# A nanobody against ribosomal protein S6

The starting design is a nanobody with no confidently predicted position on its target, ribosomal protein S6 from Glaucocystis. All structures and binding changes here come from computation, with nothing measured.

Target sequence: MSITTLKKLQNLNDYETVYILKPDLTASSIMEDIQKYQSLLLEKGADKFIIQNRGKCELVNPVNKFTYGVYVQMNYKAEGKIISLLEKALRLNENVLRFLTIKK

Starting nanobody: EVQLQASGGGLVQAGGSLRLSCAASRSIFDVVYMGWYRQAPGKQRELVASIFKSGKTYYPDSVKGRFAISRDNAENTVYLQMNSLKPEDTAVYYCNTLTSDGDQFWGQGTQVTVSS

Modelled complex:
């Protein structure tokens, strides 16, 4: 069994990250953010992506006076240690209003 | 600490061309993404071009076919070639990177003004 095969057997978990973007972003800006975060996770060995742009939805709890946001749901398999890297990137992006990651 | 320096902006007549450069102050870490954004007065910053580590590029419809992004890893520099410029392209242009460690860096803007 190769080193690469052994790494694939190491503790990949199922995660769901939902992040909410400012409602006035263009379609290309939304696509760009989606691809940025997918690429970050791919670089760190994540796979099995299912990514859904759920569109503009009303926020249950407004964020900084925004009452709507664009919901992106991303389901993937990853090592738990890369979640902090993803969430750092989300936190630093001014277009991201909120995010939450759940281990499934 | 990495700083990005954007340059190459200026005043140009409609139909003209400009080439923007974004150079790192020192070697950048392994990057996943490099992009150019622009911001016109009273508007939000918007993507105009991006290039990923894989070499894949993306452009919004408003600039597709007119703008081209490229990078020179040896010089730690990303370029934006802007052709067939329109007054609507007038904005401050910013470059941006995302590293594999989740860090994001922004350059100082460079003004592009396209007269009609």
């Amino acid at each position: 069994m190769s080193i690469t095969t052994l790494k694939k057997l190491q503790n990949l978990n199922d995660y769901e990250t939902v992040y909410i973007l400012k409602p006035d972003l263009t379609a290309s800006s939304i696509m760009e953010d989606i691809q940025k975060y997918q690429s970050l996770l791919l670089e760190k060995g994540a796979d099995k992506f299912i990514i859904q742009n759920r569109g503009k939805c009303e926020l249950v709890n407004p964020v900084n006076k925004f009452t709507y946001g664009v919901y992106v749901q991303m389901n993937y398999k990853a090592e738990g240690k890369i979640i902090s890297l993803l969430e750092k990137a989300l936190r630093l992006n001014e277009n991201v209003l909120r995010f939450l990651t759940i281990k499934k | 600490e990495v700083q990005l320096q954007a340059s190459g902006g200026g005043l140009v007549q409609a139909g003209g061309s400009l080439r923007l450069s974004c150079a790192a102050s020192r070697s950048i870490f392994d990057v996943v993404y490099m992009g150019w954004y622009r911001q016109a007065p009273g508007k939000q910053r918007e993507l105009v071009a991006s290039i990923f580590k894989s070499g894949k590029t993306y452009y919004p419809d408003s600039v597709k076919g007119r703008f081209a992004i490229s990078r020179d890893n040896a010089e730690n520099t990303v370029y934006l070639q802007m052709n067939s410029l329109k007054p609507e392209d007038t904005a401050v242009y910013y470059c941006n990177t995302l590293t594999s460690d989740g860090d994001q860096f922004w350059g100082q803007g460079t003004q592009v003004t396209v007269s009609s």

Residues are numbered sequentially along each chain, without antibody-specific numbering. Substitutions are always in the nanobody, and each variant is compared with its parent, the best design so far.

## The CDR3 loop and its neighbors

How does a variant with S100E and D103F compare with the starting design? It falls short in predicted affinity. CDR3 gains an acid at one position and trades an acid for an aromatic ring at another. Neither design docks convincingly, so contacts cannot explain the loss.

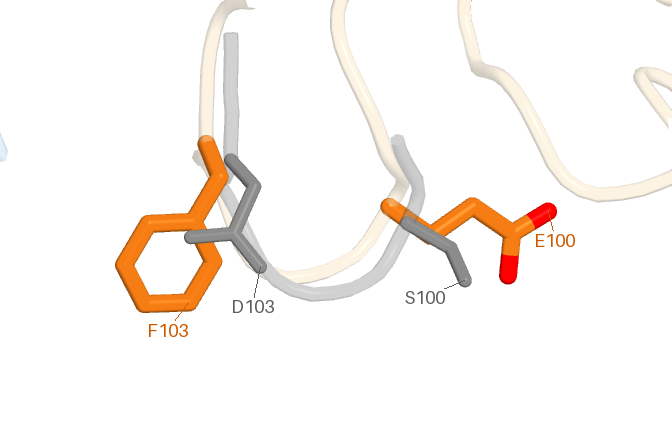
S100E and D103F on superimposed binders, with old side chains gray and new ones orange; target residues, blue in these close-ups, are too distant to appear. The close-ups each come from a single predicted structure, whose polar contacts are dashed; the discussion ignores those that don't recur across predictions.

Is a variant with Y58F, D101A and G102R at least as good as the parent? No, it is predicted to be weaker. CDR2 loses a hydroxyl, while CDR3 sheds an acid and gains a long, positive side chain. Again there is no reliable pose to interpret.

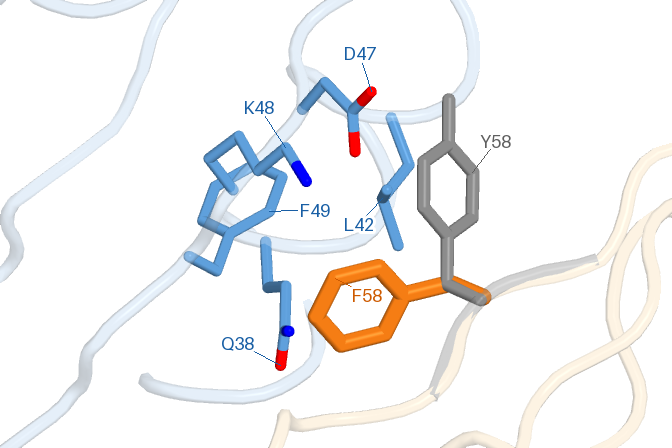
Y58F on superimposed binders, near target Gln38, Leu42 and Phe49.

Is binding tighter or looser after D101S and D103E? Looser, by prediction. One CDR3 aspartate loses its charge and the other is lengthened, but the placement stays uncertain and the cause unknown. The starting design remains the parent.

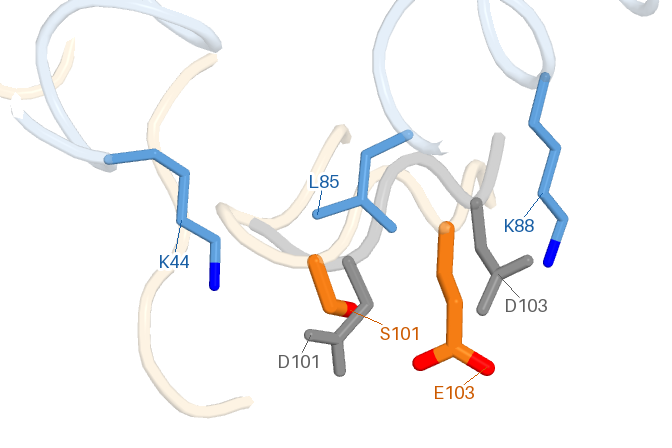
D101S and D103E with target Lys44, Leu85 and Lys88.

Which binds more strongly, the parent or a variant with M34A and Q104S? The variant appears stronger in the model, and now has a credible pose. Ala34 in CDR1 makes no lasting target contact, and Ser104 in CDR3 only grazes the target's Leu92. The smaller side chains may let the loops settle, though neither can be credited alone. This variant becomes the parent.

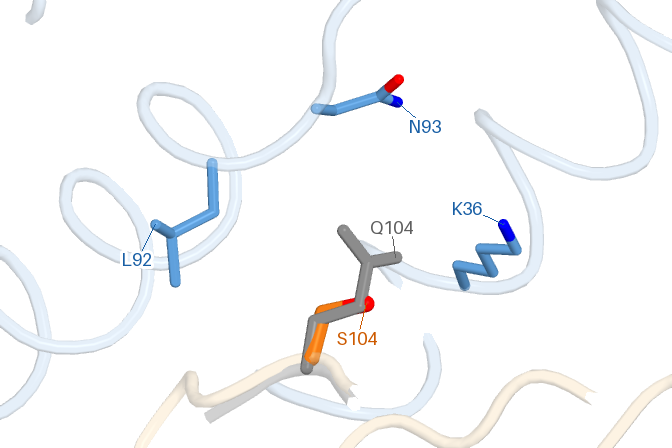
Q104S with target Lys36, Leu92 and Asn93.

Does G102I make the nanobody a less effective binder? Yes, far less effective in the prediction. Gly102 in CDR3 lies lightly against the target's Leu40, Leu85, Lys88, Ala89 and Leu92, and with isoleucine there the pose becomes unreliable. Although this patch is largely hydrophobic, it probably leaves no room for a branched side chain, or requires a backbone bend that suits glycine.

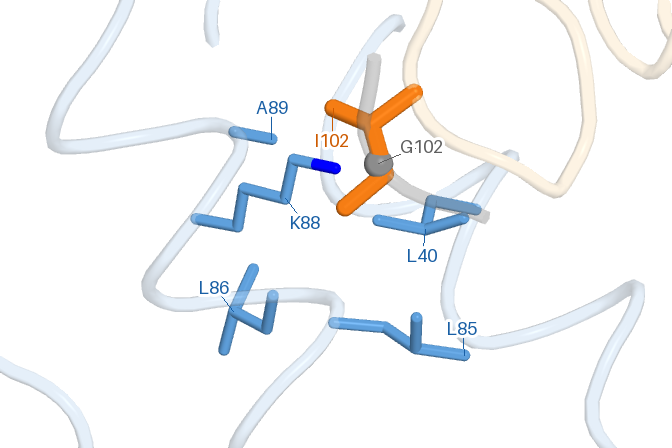
G102I with target Leu40, Leu85, Lys88 and Ala89.

## Around the target's Glu32, Gln35 and Glu43

Following Y33T and D101E, how does the nanobody compare with its parent? It is expected to bind worse, and it sits differently. In CDR1, Tyr33 hydrogen-bonds to the target's Glu32 and rests against Glu32 and Lys36, whereas the shorter threonine just brushes Gln35 and Ser39. In CDR3, Asp101 makes a backbone hydrogen bond to the target's Lys88, while Glu101 holds no consistent contact. Either loss could account for the shift.

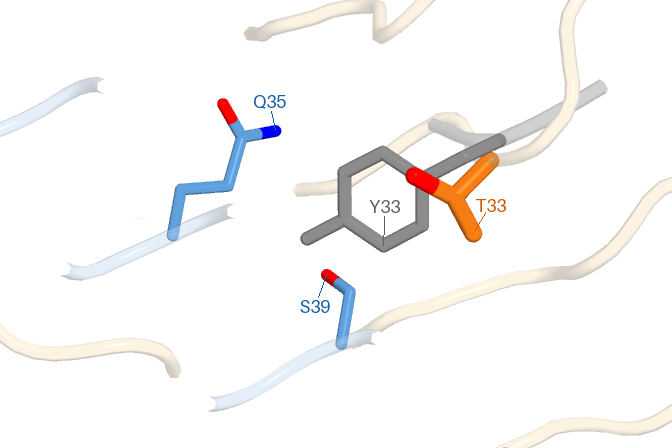
Y33T on superimposed binders, with target Gln35 and Ser39.

How does a variant carrying Y33L, Y58W and G102P measure up? Its predicted affinity falls far short, and no dependable pose remains. Leucine cannot make Tyr33's hydrogen bond, tryptophan adds bulk where Tyr58 skims the target's Ser28 and Glu32, and proline stiffens the backbone at Gly102. Their separate effects are unknown.

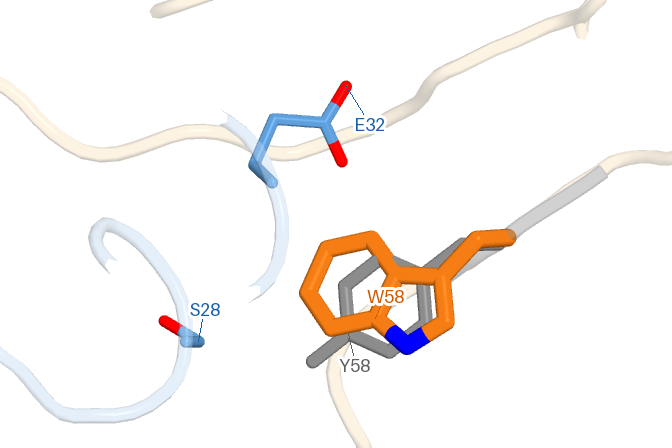
Y58W on superimposed binders, with target Ser28 and Glu32.

Does K56S clear the bar set by the parent? Yes, and it is predicted to surpass it. Lysine and serine at this CDR2 position both make only slight contact with the target's Gln35, so the contacts do not explain the gain. A short polar side chain may simply be easier to accommodate than a long, charged one. K56S is carried forward.

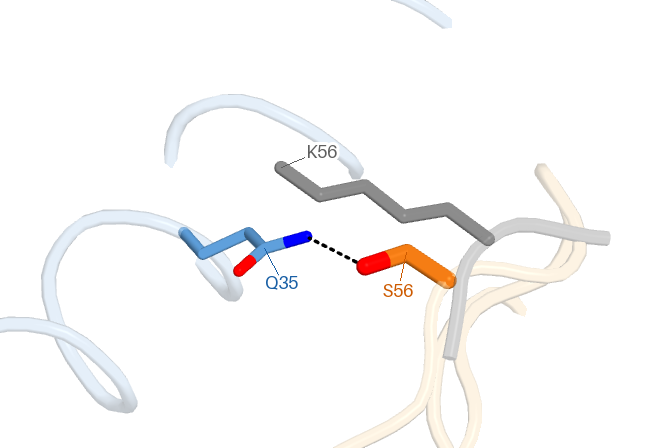
K56S with target Gln35.

Does V32W tighten or loosen binding? It loosens modelled binding greatly. Val32 in CDR1 sits against the target's Glu43, and with tryptophan the nanobody has no clear placement. The large ring probably cannot fit between the loop and the target helix.

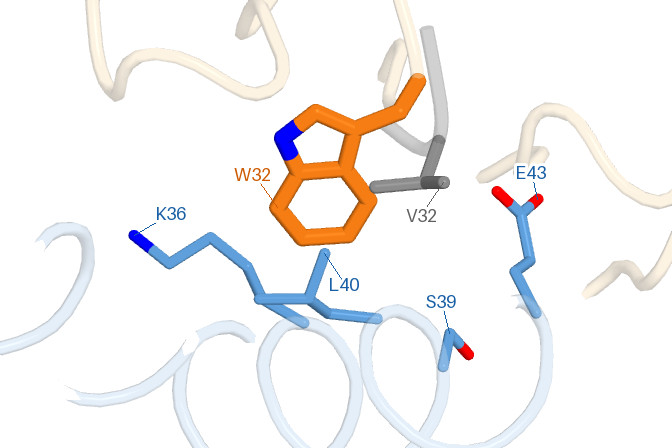
V32W with target Lys36, Ser39, Leu40 and Glu43.

Which ranks higher, the parent or a variant with S50D, Y58F and S100T? The parent, by a wide predicted margin. In CDR2, Ser50 hydrogen-bonds to the target's Glu32, and Tyr58 now packs against and hydrogen-bonds to Ser28; in CDR3, Ser100 touches Glu43. The variant has no trustworthy pose. Aspartate could repel Glu32, phenylalanine lacks the hydroxyl, and threonine may crowd Glu43.

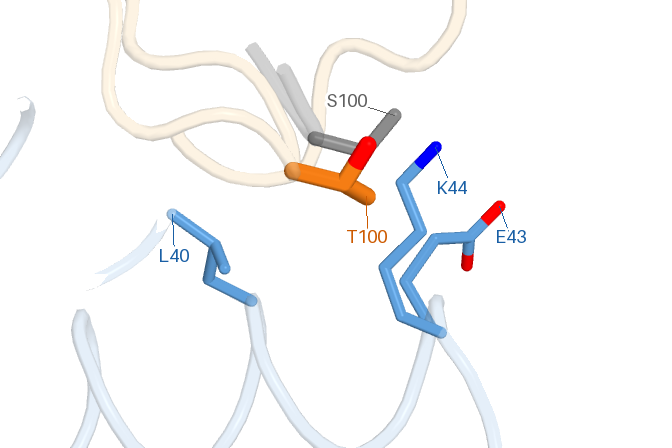
S100T on superimposed binders, with target Leu40, Glu43 and Lys44.

Do D30S, S54N and Y58H make binding less effective? No, the model finds it more effective. Asp30 in CDR1 lies near the like charge of the target's Glu43, and serine removes that pairing without making a steady contact of its own. Asn54 in CDR2 grazes the target's Gln35, where Ser54 had no regular partner. His58 exchanges the tyrosine's hold on Ser28 for hydrogen bonds to Glu32 and Gln35.

Elsewhere, the nanobody's Val32 gains packing against the target's Leu40, while its Phe52 loses packing against Ser39. Less repulsion and the new hydrogen bonds are both plausible causes of the gain, but neither is isolated. All three substitutions pass into the new parent.

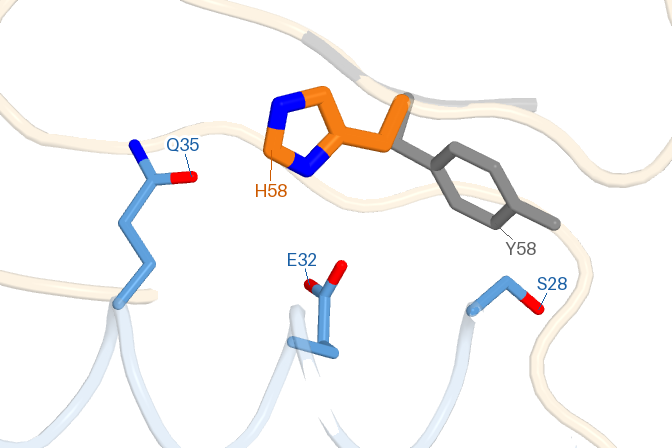
Y58H with target Ser28, Glu32 and Gln35.

## CDR3 and CDR2 against the target helices

After L98S and G102S, how does binding compare? It is computed to be much worse, with no settled pose. In the parent's CDR3, Leu98 packs against the target's Lys36 and Leu40, and Gly102 makes a backbone-to-backbone hydrogen bond with Ala89. Serine gives up hydrophobic surface at the first position and may obstruct the close approach at the second.

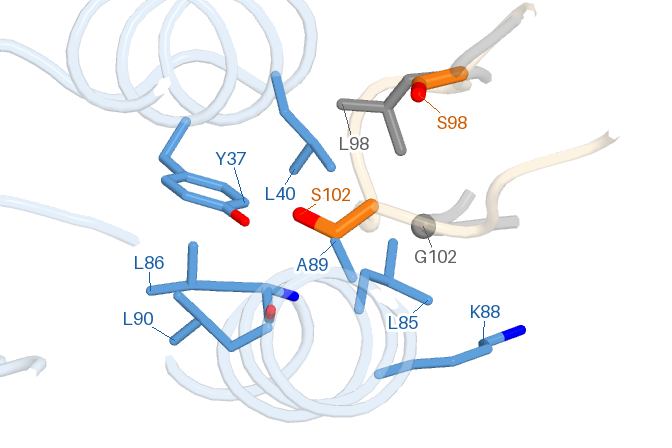
L98S and G102S on superimposed binders, with target Tyr37, Leu40, Lys88 and Ala89.

Where does a variant with F52L and S100F stand? Far below the parent in predicted affinity. Phe52 in CDR2 lies across the target's Glu32, Gln35 and Lys36, and small Ser100 fits against Glu43. The variant cannot be placed reliably, perhaps because leucine covers less of the helix, or because the new ring at position 100 lacks room.

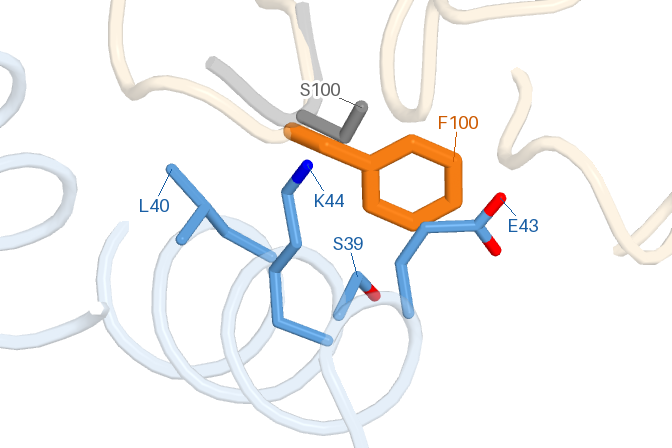
S100F on superimposed binders, with target Ser39, Leu40, Glu43 and Lys44.

Can a variant with K53R and L98P match the parent? No, it is predicted to fall well short, and its pose is uncertain. Lys53 in CDR2 packs against the target's Glu43 and forms a salt bridge with it. Arginine keeps the charge but changes its shape, while proline would lose much of Leu98's packing and could distort CDR3. Proline is the likelier cause, though it is not tested alone.

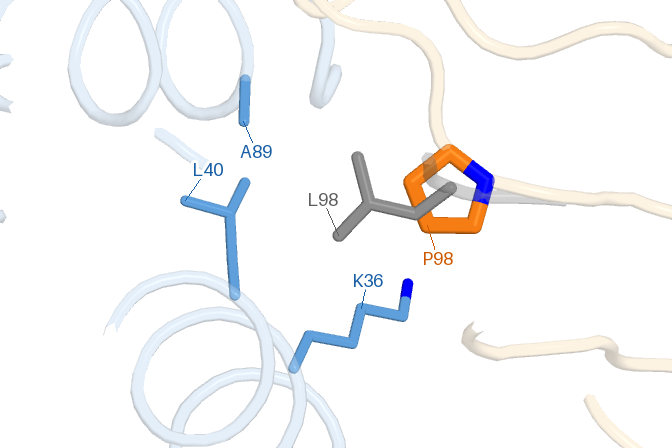
L98P on superimposed binders, with target Lys36, Leu40 and Ala89.

Tighter or looser with D101Y? Much looser, the model suggests. Asp101 now forms a salt bridge with the target's Lys44 as well as its backbone hydrogen bond to Lys88. Tyrosine removes the charge and adds bulk, and a confident pose is lost. A short acid seems to suit this spot near the lysines.

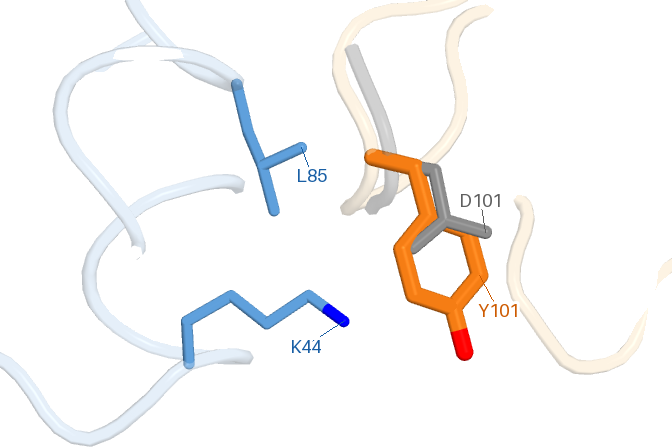
D101Y on superimposed binders, with target Lys44 and Leu85.

## Side chains of CDR1 and CDR2

Which is the stronger binder, the parent or a variant with V32L and F52L? The parent is predicted to be far stronger, and the variant has no convincing placement. Val32 nestles against the target's Ser39, Leu40 and Glu43, with Phe52 farther along the same helix. Both substitutions stay hydrophobic, which suggests that shape matters at one or both positions.

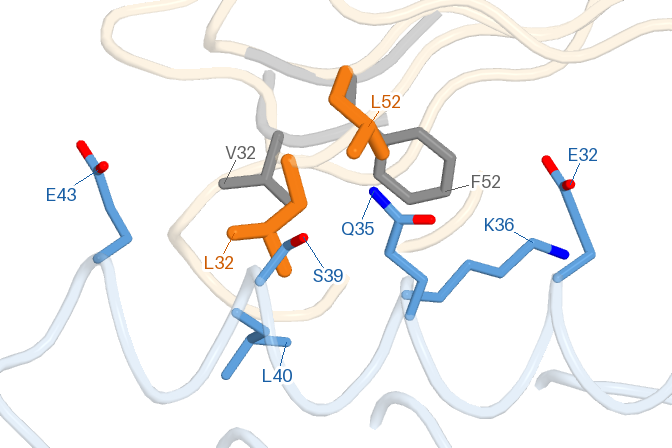
V32L and F52L on superimposed binders, with target Glu32, Gln35, Lys36, Ser39, Leu40 and Glu43.

Do Y33F, K53S and S56E weaken the nanobody? Yes, predicted binding drops sharply, although it still docks. Phe33 keeps the tyrosine's packing against the target's Lys36 but loses Glu32. Ser53 offers Glu43 a hydrogen bond in place of the lysine's salt bridge and packing, and Ser100 also loses touch with Glu43. Glu56 hydrogen-bonds to Gln35, as Ser56 does in this parent. A weaker grip on the target's glutamates may explain the drop.

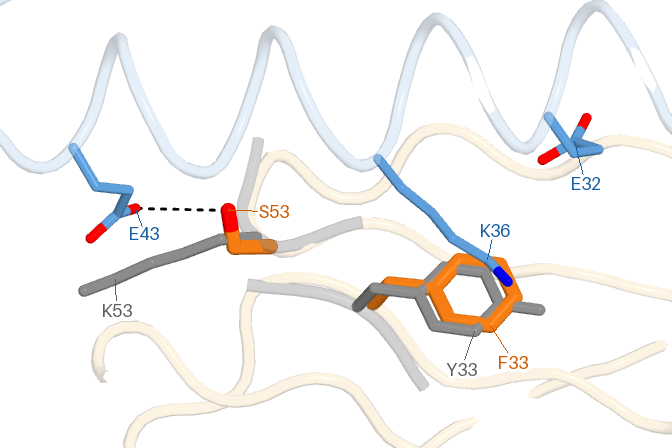
Y33F and K53S with target Glu32, Lys36 and Glu43.

Following F29S, how does the nanobody fare? It is expected to bind about as well. Neither side chain at this CDR1 position keeps contact with the target, which probably explains why so large a change matters little. The parent is kept.

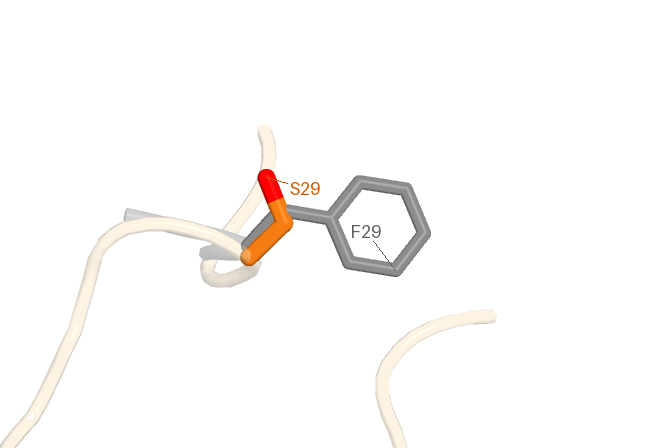
F29S, with no target residue near enough to show.

How does a variant with F52S, N54E and S100Y compare with the parent? Its modelled affinity is far lower, and it has no reliable pose. Serine removes the Phe52 ring from the target helix, glutamate adds charge where Asn54 skims Gln35, and tyrosine adds bulk where Ser100 meets Glu43. Any of these could contribute.

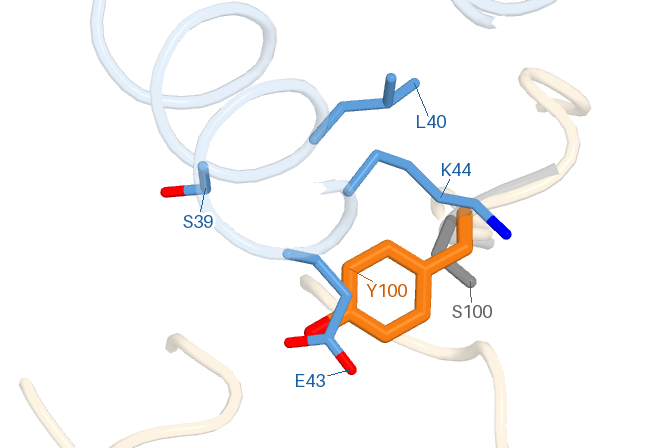
S100Y on superimposed binders, with target Ser39, Leu40, Glu43 and Lys44.

## The whole interface

The best design carries D30S, M34A, S54N, K56S, Y58H and Q104S. It is predicted to bind far better than the start, with moderate confidence in its interface.

Final nanobody: EVQLQASGGGLVQAGGSLRLSCAASRSIFSVVYAGWYRQAPGKQRELVASIFKNGSTHYPDSVKGRFAISRDNAENTVYLQMNSLKPEDTAVYYCNTLTSDGDSFWGQGTQVTVSS

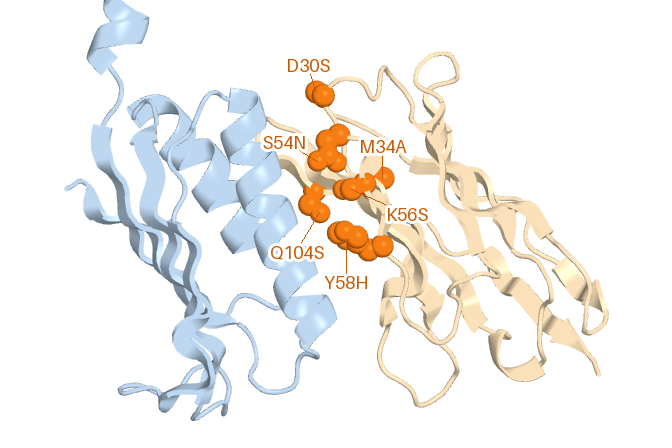
The final complex, with the target pale blue, the nanobody pale orange and the side chains that differ from the start as orange spheres.

Along the target helix from Glu32 to Lys44, the predictions favor close-fitting side chains: the nanobody's compact Val32, aromatic Tyr33 and Phe52, and hydrophobic Leu98, supported by framework Leu47. They favor small or moderately sized hydrogen-bonding groups facing the target's Glu32 and Gln35, supplied by Ser50, Ser56 and His58. The target's Glu43 appears to suit positive Lys53, small Ser100 and no acid at position 30.

At the neighboring helix, the favored CDR3 has Gly102 bonding through its backbone to the target's Ala89, and Ser104 against Leu92. Its Asp101 and Asp103 form salt bridges with the target's Lys44 and Lys88, respectively.

The clearest things to avoid, each tested alone, are a bulky ring at nanobody position 32 or 101 and a branched side chain at 102. Evidence from combined substitutions is less certain, but the predictions also disfavor enlarging Ser100, replacing Tyr33, Phe52 or Leu98, and setting an acid against the target's glutamates.